Side-chain recognition between a nanobody and a Gluconobacter UPF0033 protein

The target is a UPF0033 domain-containing protein from Gluconobacter, possibly just one domain of it, and the binder is a nanobody. No experiment stands behind the structures or binding outcomes described here; all are computed predictions.

Target sequence: MCVTENETFFIDITEKKCPMTTVYVRAKLDTMTSGQRLEVRLRGTETRKNVGASVKALGHAILADSPVTDSPDLYCLTVKHR

Starting nanobody: DVQLVESGGGLVQPGGSLRLSCAASGFTSSIIAMSWFRQAPGKEREFIGAILWRSGSTYYAVSEKGRFTISRDNSKNTLYLQMNSLRPEDTAVYYCAALAGYFLNPGRDDYDYWGQGTLVTVSS

Predicted starting complex, target first:
């Protein structure tokens, strides 16, 4: 096997509450390998800040962070596994 | 399905220690995290902490204050909660919960599986 495939995973935590928002995202990243991407849909600026800070503290990268079109309370973060 | 059974609860004096266990059985290969919660009479269920199953990394609620330690034994699919310096306010039913990886996309409850709970009473 000479080829490493990067996969994009998805998790929706819009209905989850702190601290479960962070637990879910960290648990999903824990199942992934380096270079794989996780798209996170979440609700609210507090969750956006806390999840973003948590994944960065673990060494992952935030590739994208944008509001969901026509849903200003929803955000989508793209996280690249370290 | 995954079945979770807590044990180790009981009556303990203030300042004492207890170790709770949670045995997981059934389709346990799906588990990606396990957690402890507690619920005191008249209060909402409170998150204590979680362990990520692959890495063993732990995450604790801020209120835990370092008296509780979460650990696991992968060979027995068992989660542990070591509780030290127990106080009367730690009296609660303690619950084990598990998160399965393939359920993360549906809009389900916070955790996919729950145990029945084990009662811890801290009283002199």
């Amino acid at each position: 096997m000479c080829v490493t495939e990067n996969e994009t995973f998805f998790i929706d935590i819009t209905e989850k509450k702190c601290p479960m928002t962070t637990v879910y995202v960290r648990a999903k990243l824990d199942t992934m390998t380096s270079g794989q991407r996780l798209e996170v849909r979440l609700r609210g600026t507090e969750t956006r800040k806390n999840v973003g800070a948590s994944v960065k503290a673990l060494g992952h990268a935030i590739l994208a962070d944008s509001p969901v079109t026509d849903s200003p309370d929803l955000y989508c973060l793209t996280v690249k596994h370290r | 399905d995954v079945q979770l059974v807590e044990s180790g609860g009981g009556l303990v004096q203030p300042g004492g220690s207890l170790r709770l266990s949670c045995a997981a059985s059934g389709f346990t290969s799906s588990i990606i995290a396990m957690s402890w919660f507690r619920q005191a009479p008249g209060k909402e269920r409170e998150f204590i902490g979680a362990i990520l199953w692959r890495s063993g990394s732990t995450y604790y609620a801020v209120s835990e204050k370092g008296r509780f330690t979460i650990s696991r034994d992968n060979s027995k699919n068992t989660l542990y909660l070591q509780m030290n310096s127990l106080r009367p306010e730690d009296t609660a039913v303690y619950y084990c919960a598990a998160l399965a990886g393939y359920f993360l996309n549906p809009g389900r409850d916070d955790y996919d599986y729950w145990g029945q709970g084990t009662l811890v009473t801290v009283s002199s």

Numbering runs sequentially along each chain and follows no antibody scheme. The starting design lies along a helical stretch of the target, from Pro19 to Thr31. At one end, the binder's Phe37, Phe47, Asp110 and Tyr111 gather around target Met20, while CDR3 also reaches target Tyr24 and Lys16. Further along, binder Tyr59, Leu52 and Ile32 cover the helix, and binder Arg54 and Ser55 hydrogen-bond to target Asp30. Each candidate is compared with its parent sequence, the best design so far.

1. S55A changes a CDR2 serine that bonds to target Asp30 through both backbone and side chain. Upon this substitution, the complex is predicted to form less readily. No reliable pose emerges, but alanine lacks the hydroxyl that meets the aspartate, a likely cause of the loss. Ser55 stays.

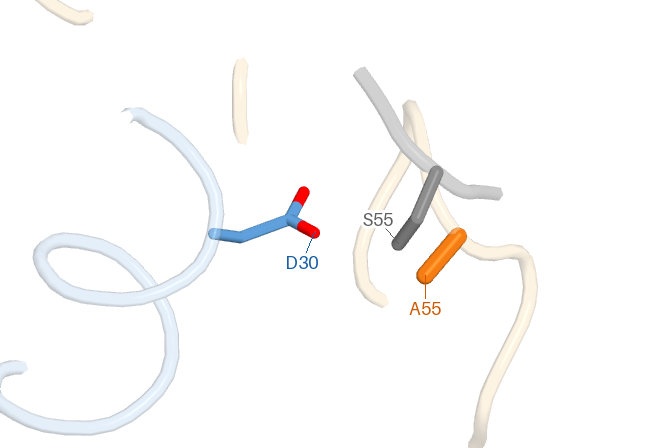
S55A beside target Asp30, with the old side chain in gray, the new one in orange and the target in blue. The close-ups each come from a single predicted structure, whose polar contacts are dashed; a bond that most other predictions lack is treated as absent in the text.

2. L52H replaces the CDR2 leucine lying across target Arg26, Ala27 and Asp30. The variant's modelled grip loosens sharply, and leucine is retained. The new contacts are uncertain, though a polar imidazole may be a poor cover for the alanine and the aliphatic parts of its charged neighbours.

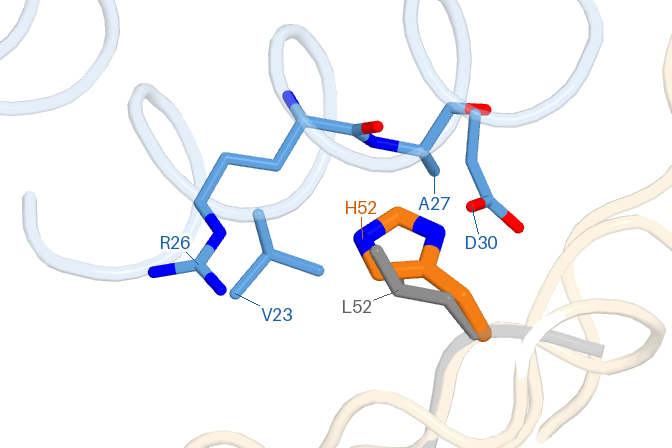
L52H laid onto the parent's pose, with target Val23, Arg26, Ala27 and Asp30.

3. R108W alters a CDR3 arginine whose backbone hydrogen-bonds to target Lys16. According to the prediction, the variant binds worse than the parent sequence, which stands. Its placement is unresolved. Tryptophan could make the same backbone bond, so the cause may lie in loop shape or charge.

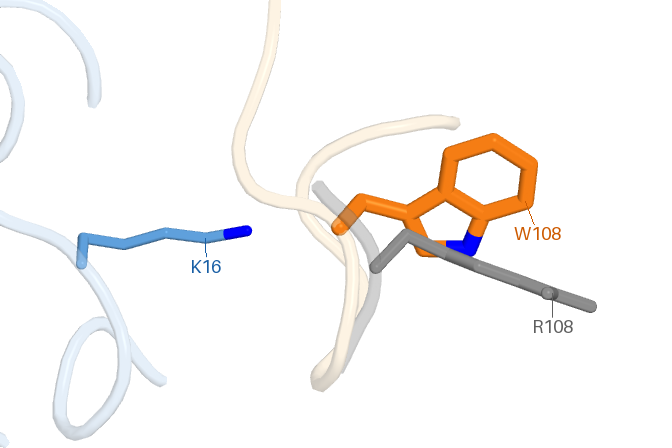
R108W with target Lys16.

4. L104Q puts an amide in place of a CDR3 leucine that has no consistent contact with the target. The substitution seems to diminish predicted affinity and is dropped. The variant has no dependable pose, and the parent's contacts do not explain the result.

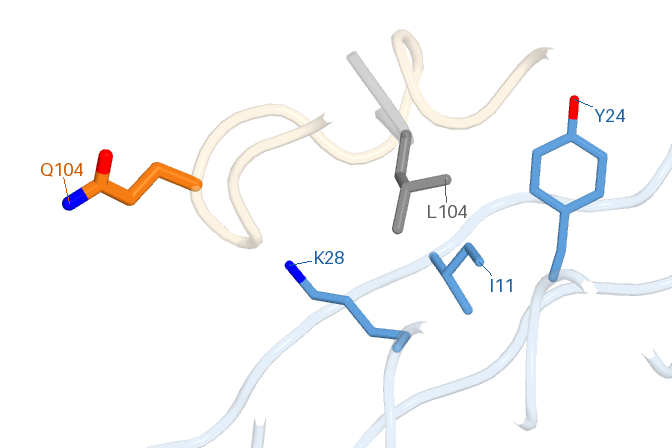
L104Q laid onto the parent's pose, with target Ile11, Tyr24 and Lys28.

5. A50M lengthens a CDR2 alanine that only grazes target Val23. With methionine there, the complex is expected to form less readily, so the parent sequence is unchanged. No clear binding geometry results; the long side chain may need more room than the gap offers.

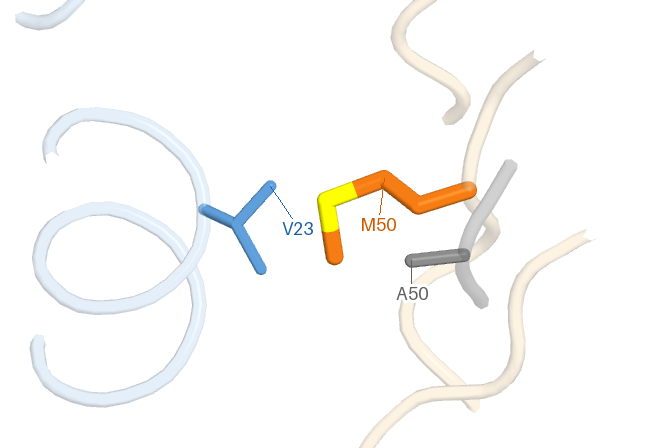
A50M with target Val23.

6. A50V gives the same alanine, at the edge of target Val23, two methyl branches. The variant's computed grip tightens, and A50V is carried forward. Binder Val50 now rests against target Val23, suggesting that a compact hydrophobic group fills a space too small for methionine.

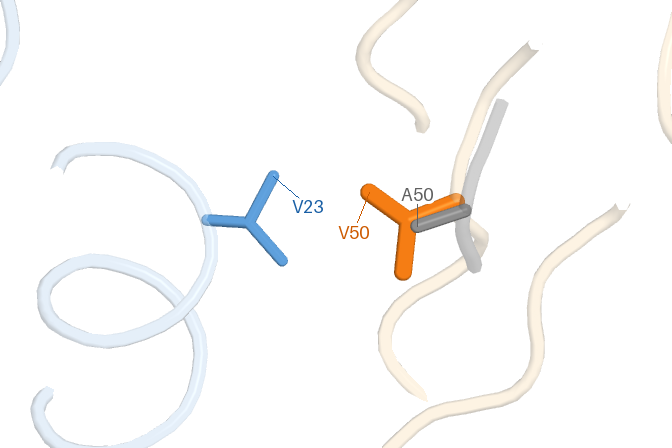
A50V with target Val23.

7. I32M exchanges the CDR1 isoleucine that sits on target Ala27 and Thr31. The variant is predicted to bind far worse than the parent sequence, and Ile32 remains. No trustworthy pose is available. Both residues are hydrophobic, so isoleucine's branched, less flexible shape is probably what matters.

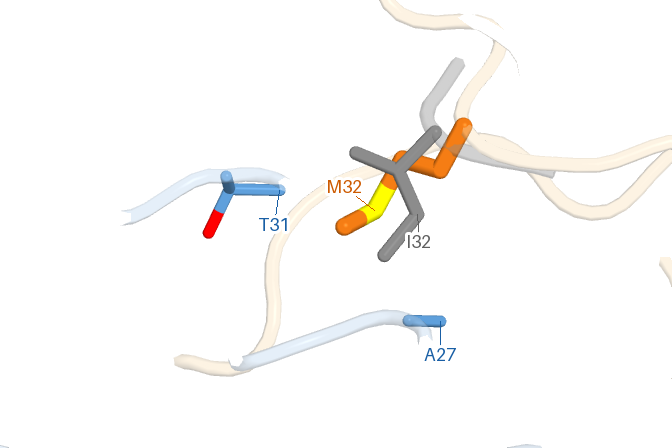
I32M with target Ala27 and Thr31.

8. L52N places an amide where leucine covers target Arg26, Ala27 and Asp30. It seems to diminish modelled affinity greatly and is set aside. The variant cannot be placed with confidence, but asparagine is close to leucine in size, which points to lost nonpolar surface, as with histidine.

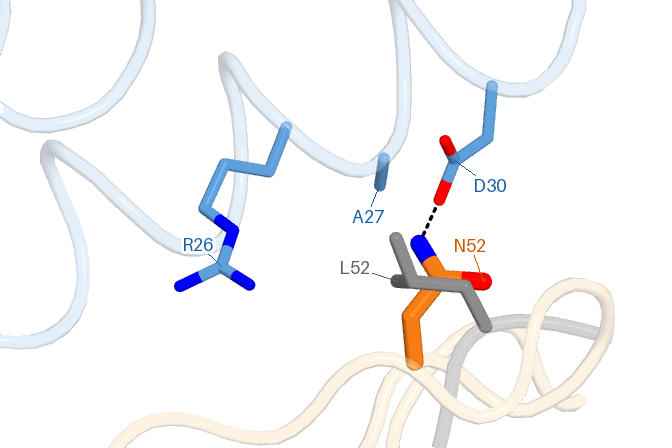
L52N with target Arg26, Ala27 and Asp30.

9. W53H shrinks a CDR2 tryptophan that just brushes target Asp30. Upon W53H, the complex is predicted to form more readily, and the substitution joins A50V in the parent sequence. Histidine touches the aspartate just as lightly, so direct contacts do not account for the gain. An effect on the surrounding loop is possible.

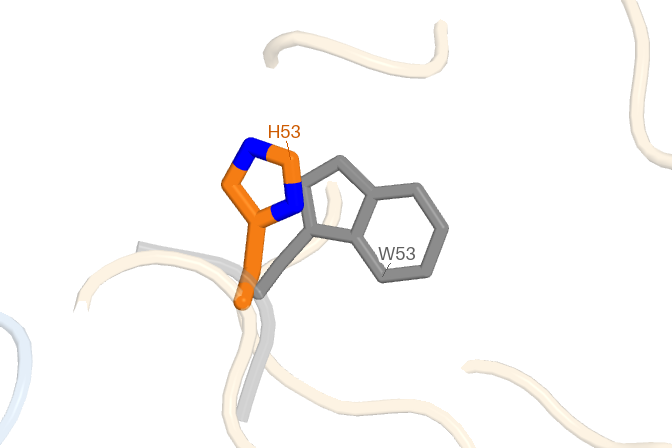
W53H, with no target residue near enough to be drawn.

10. S57Y enlarges a CDR2 serine that, in the current parent, hydrogen-bonds to target Arg26. The predicted grip loosens markedly, and serine is kept. Tyrosine still bonds to the arginine and also leans against it, while binder Asp110 gains a backbone bond to target Tyr24. However, binder Tyr59 loses its packing with target Val23, so the added ring may disturb a more valuable hydrophobic fit.

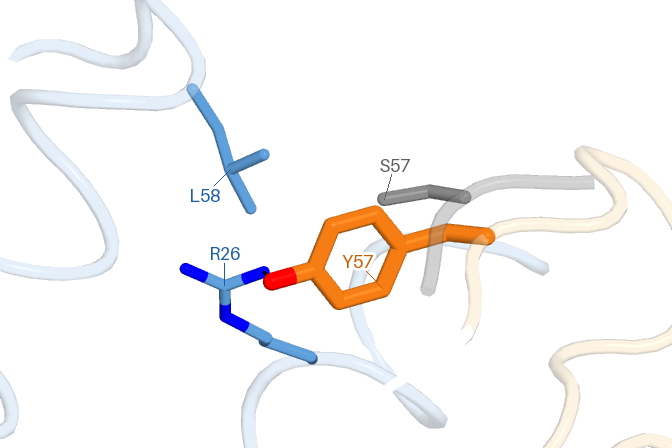
S57Y with target Arg26 and Leu58.

11. R54G removes the side chain of a CDR2 arginine that lies against target Asp30 and hydrogen-bonds to the backbone of target Met32. According to the prediction, the variant binds worse than the parent sequence and is not adopted. The binder's backbone bond to target Asp30 survives, but both other contacts disappear, which probably explains the decline.

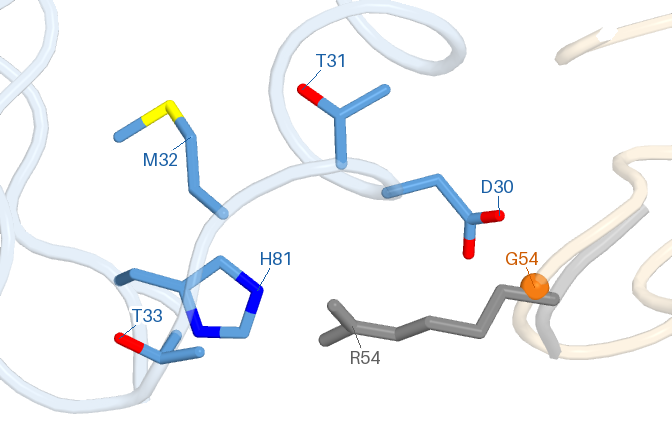
R54G with target Asp30, Thr31, Met32, Thr33 and His81.

12. R54S offers a short polar group in place of the same arginine, beside target Asp30 and Met32. It seems to diminish computed affinity, and Arg54 stays. Again only the backbone bond to the aspartate remains. Because serine fares as glycine does, lost reach is a likelier cause than added flexibility.

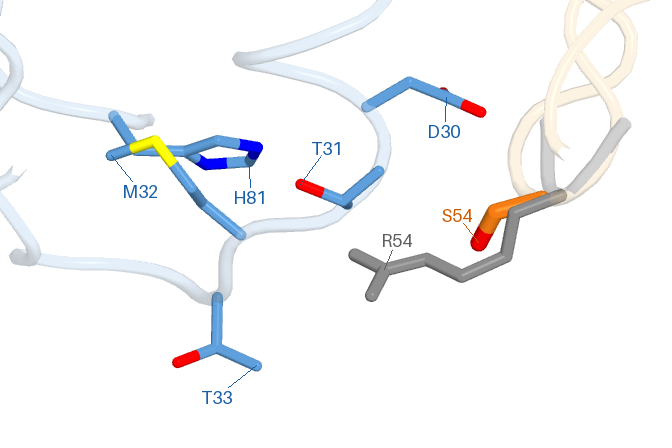
R54S with target Asp30, Thr31, Met32, Thr33 and His81.

13. L104I moves the branch point of the CDR3 leucine, which in this parent touches target Ile11. The complex is expected to form about as readily, and leucine is retained. Isoleucine meets target Tyr24 instead. Taken with L104Q, this suggests that hydrophobic character matters more here than a particular partner.

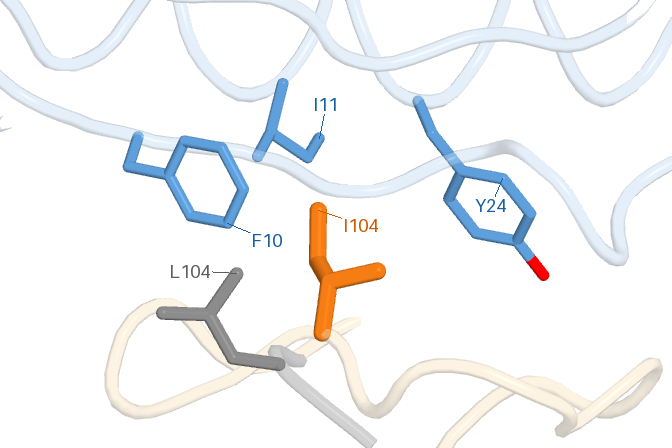
L104I with target Phe10, Ile11 and Tyr24.

14. V50F sets an aromatic ring where the binder's valine meets target Val23. The modelled grip loosens greatly, leaving Val50 in place. Although no settled pose shows the cause, the series suggests a size limit: alanine underfills the space, valine fits, and methionine and phenylalanine crowd it.

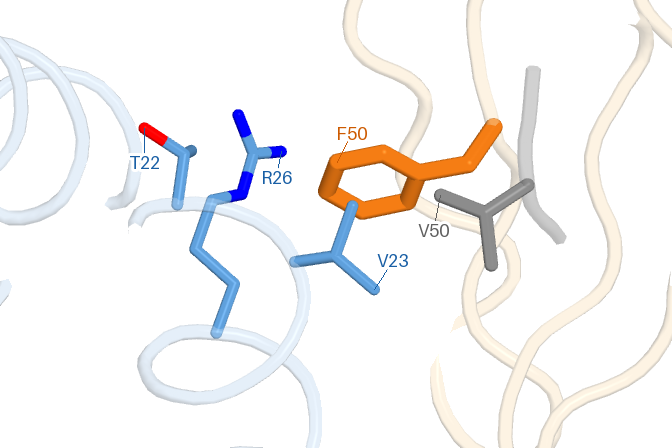
V50F with target Thr22, Val23 and Arg26.

15. H53R brings a positive charge to the histidine position that skims target Asp30. The variant is predicted to bind much like the parent sequence, which keeps His53. Arginine also makes only glancing contact and forms no salt bridge, so the nearby opposite charge apparently adds little.

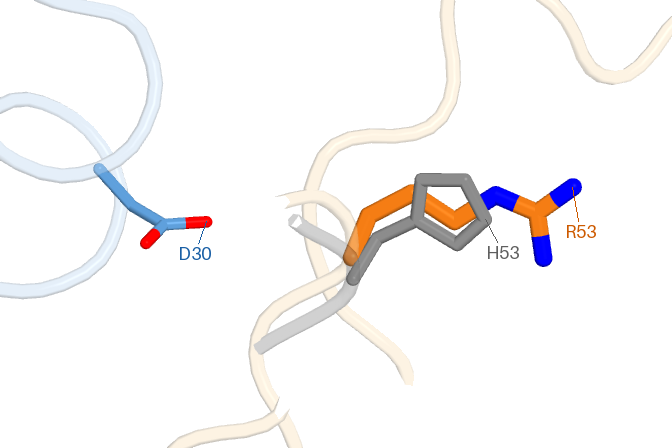
H53R with target Asp30.

16. L52Y puts a phenol in place of the leucine spanning target Arg26, Ala27 and Asp30. It seems to enhance predicted affinity and enters the parent sequence. Tyrosine preserves that packing and adds a hydrogen bond to the backbone of target Val23. Unlike histidine or asparagine, it plausibly supplies a broad nonpolar face while carrying its polar group out to a partner.

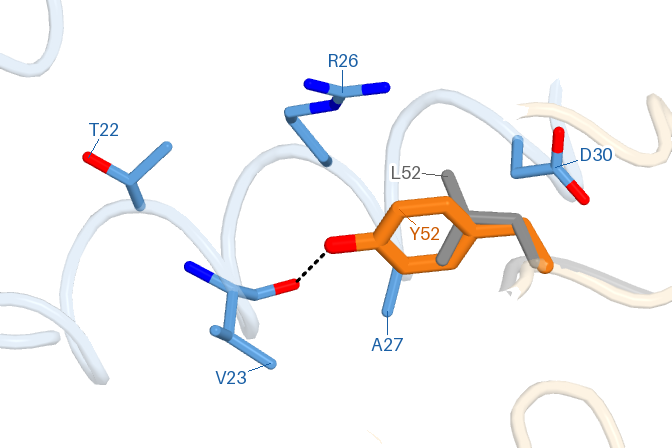
L52Y with target Thr22, Val23, Arg26, Ala27 and Asp30.

17. S55K introduces a long, positive side chain at the serine bonded to target Asp30. Upon S55K, the complex is predicted to form far less readily, and serine is kept. Lysine bonds to target His81, and this position's bonds to the aspartate are lost. As the alanine result also suggests, a short, well-placed hydroxyl appears to be what the site needs.

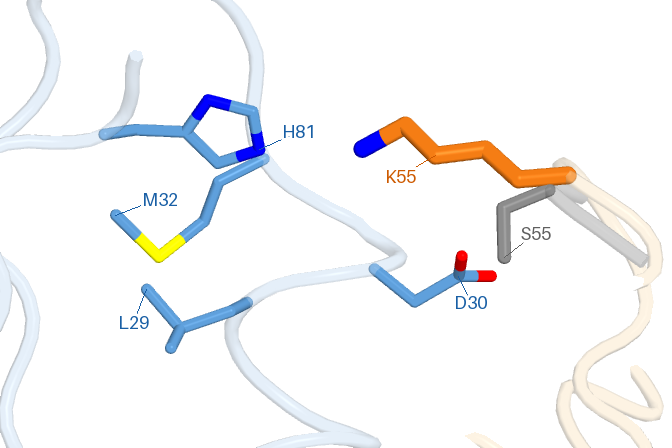
S55K with target Leu29, Asp30, Met32 and His81.

The best design overall is A50V+W53H+L52Y. It is predicted to bind far better than the starting nanobody, and its interface is modelled with confidence.

Final sequence: DVQLVESGGGLVQPGGSLRLSCAASGFTSSIIAMSWFRQAPGKEREFIGVIYHRSGSTYYAVSEKGRFTISRDNSKNTLYLQMNSLRPEDTAVYYCAALAGYFLNPGRDDYDYWGQGTLVTVSS

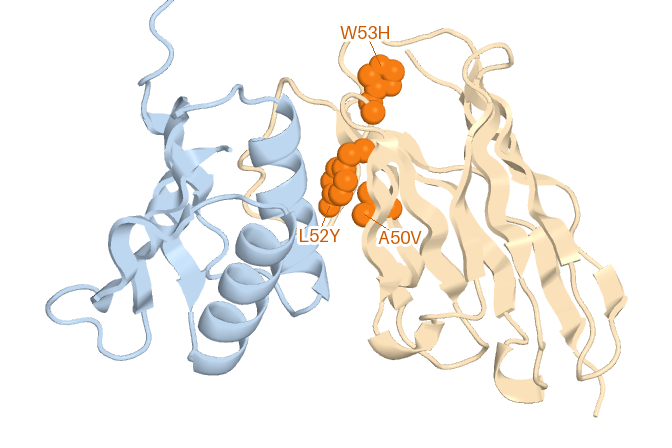
The final complex, with the target in pale blue, the binder in pale orange and the side chains of A50V+W53H+L52Y as orange spheres.

The predictions favor a binder that covers the target helix with closely fitted hydrophobic groups and anchors target Asp30 with hydrogen bonds. Binder Phe37, Phe47, Tyr59, Leu99 and Tyr111 cover the region from target Pro19 to Tyr24, although no candidate tests them. Along the helix, the preferred binder residues are a compact valine at 50, a branched isoleucine at 32, and a tyrosine at 52 that both packs and bonds. The polar contacts are best served by a long arginine at 54 and small serines at 55 and 57. At the margins, histidine or arginine suits 53, leucine or isoleucine suits 104, and arginine is preferred to tryptophan at 108.

The predictions disfavor bulk at binder positions 50 and 57, methionine at 32, smaller polar residues at 52, glutamine at 104 and truncation at 54. They also argue against giving up the hydroxyl at 55, even for a charge that looks complementary to the target.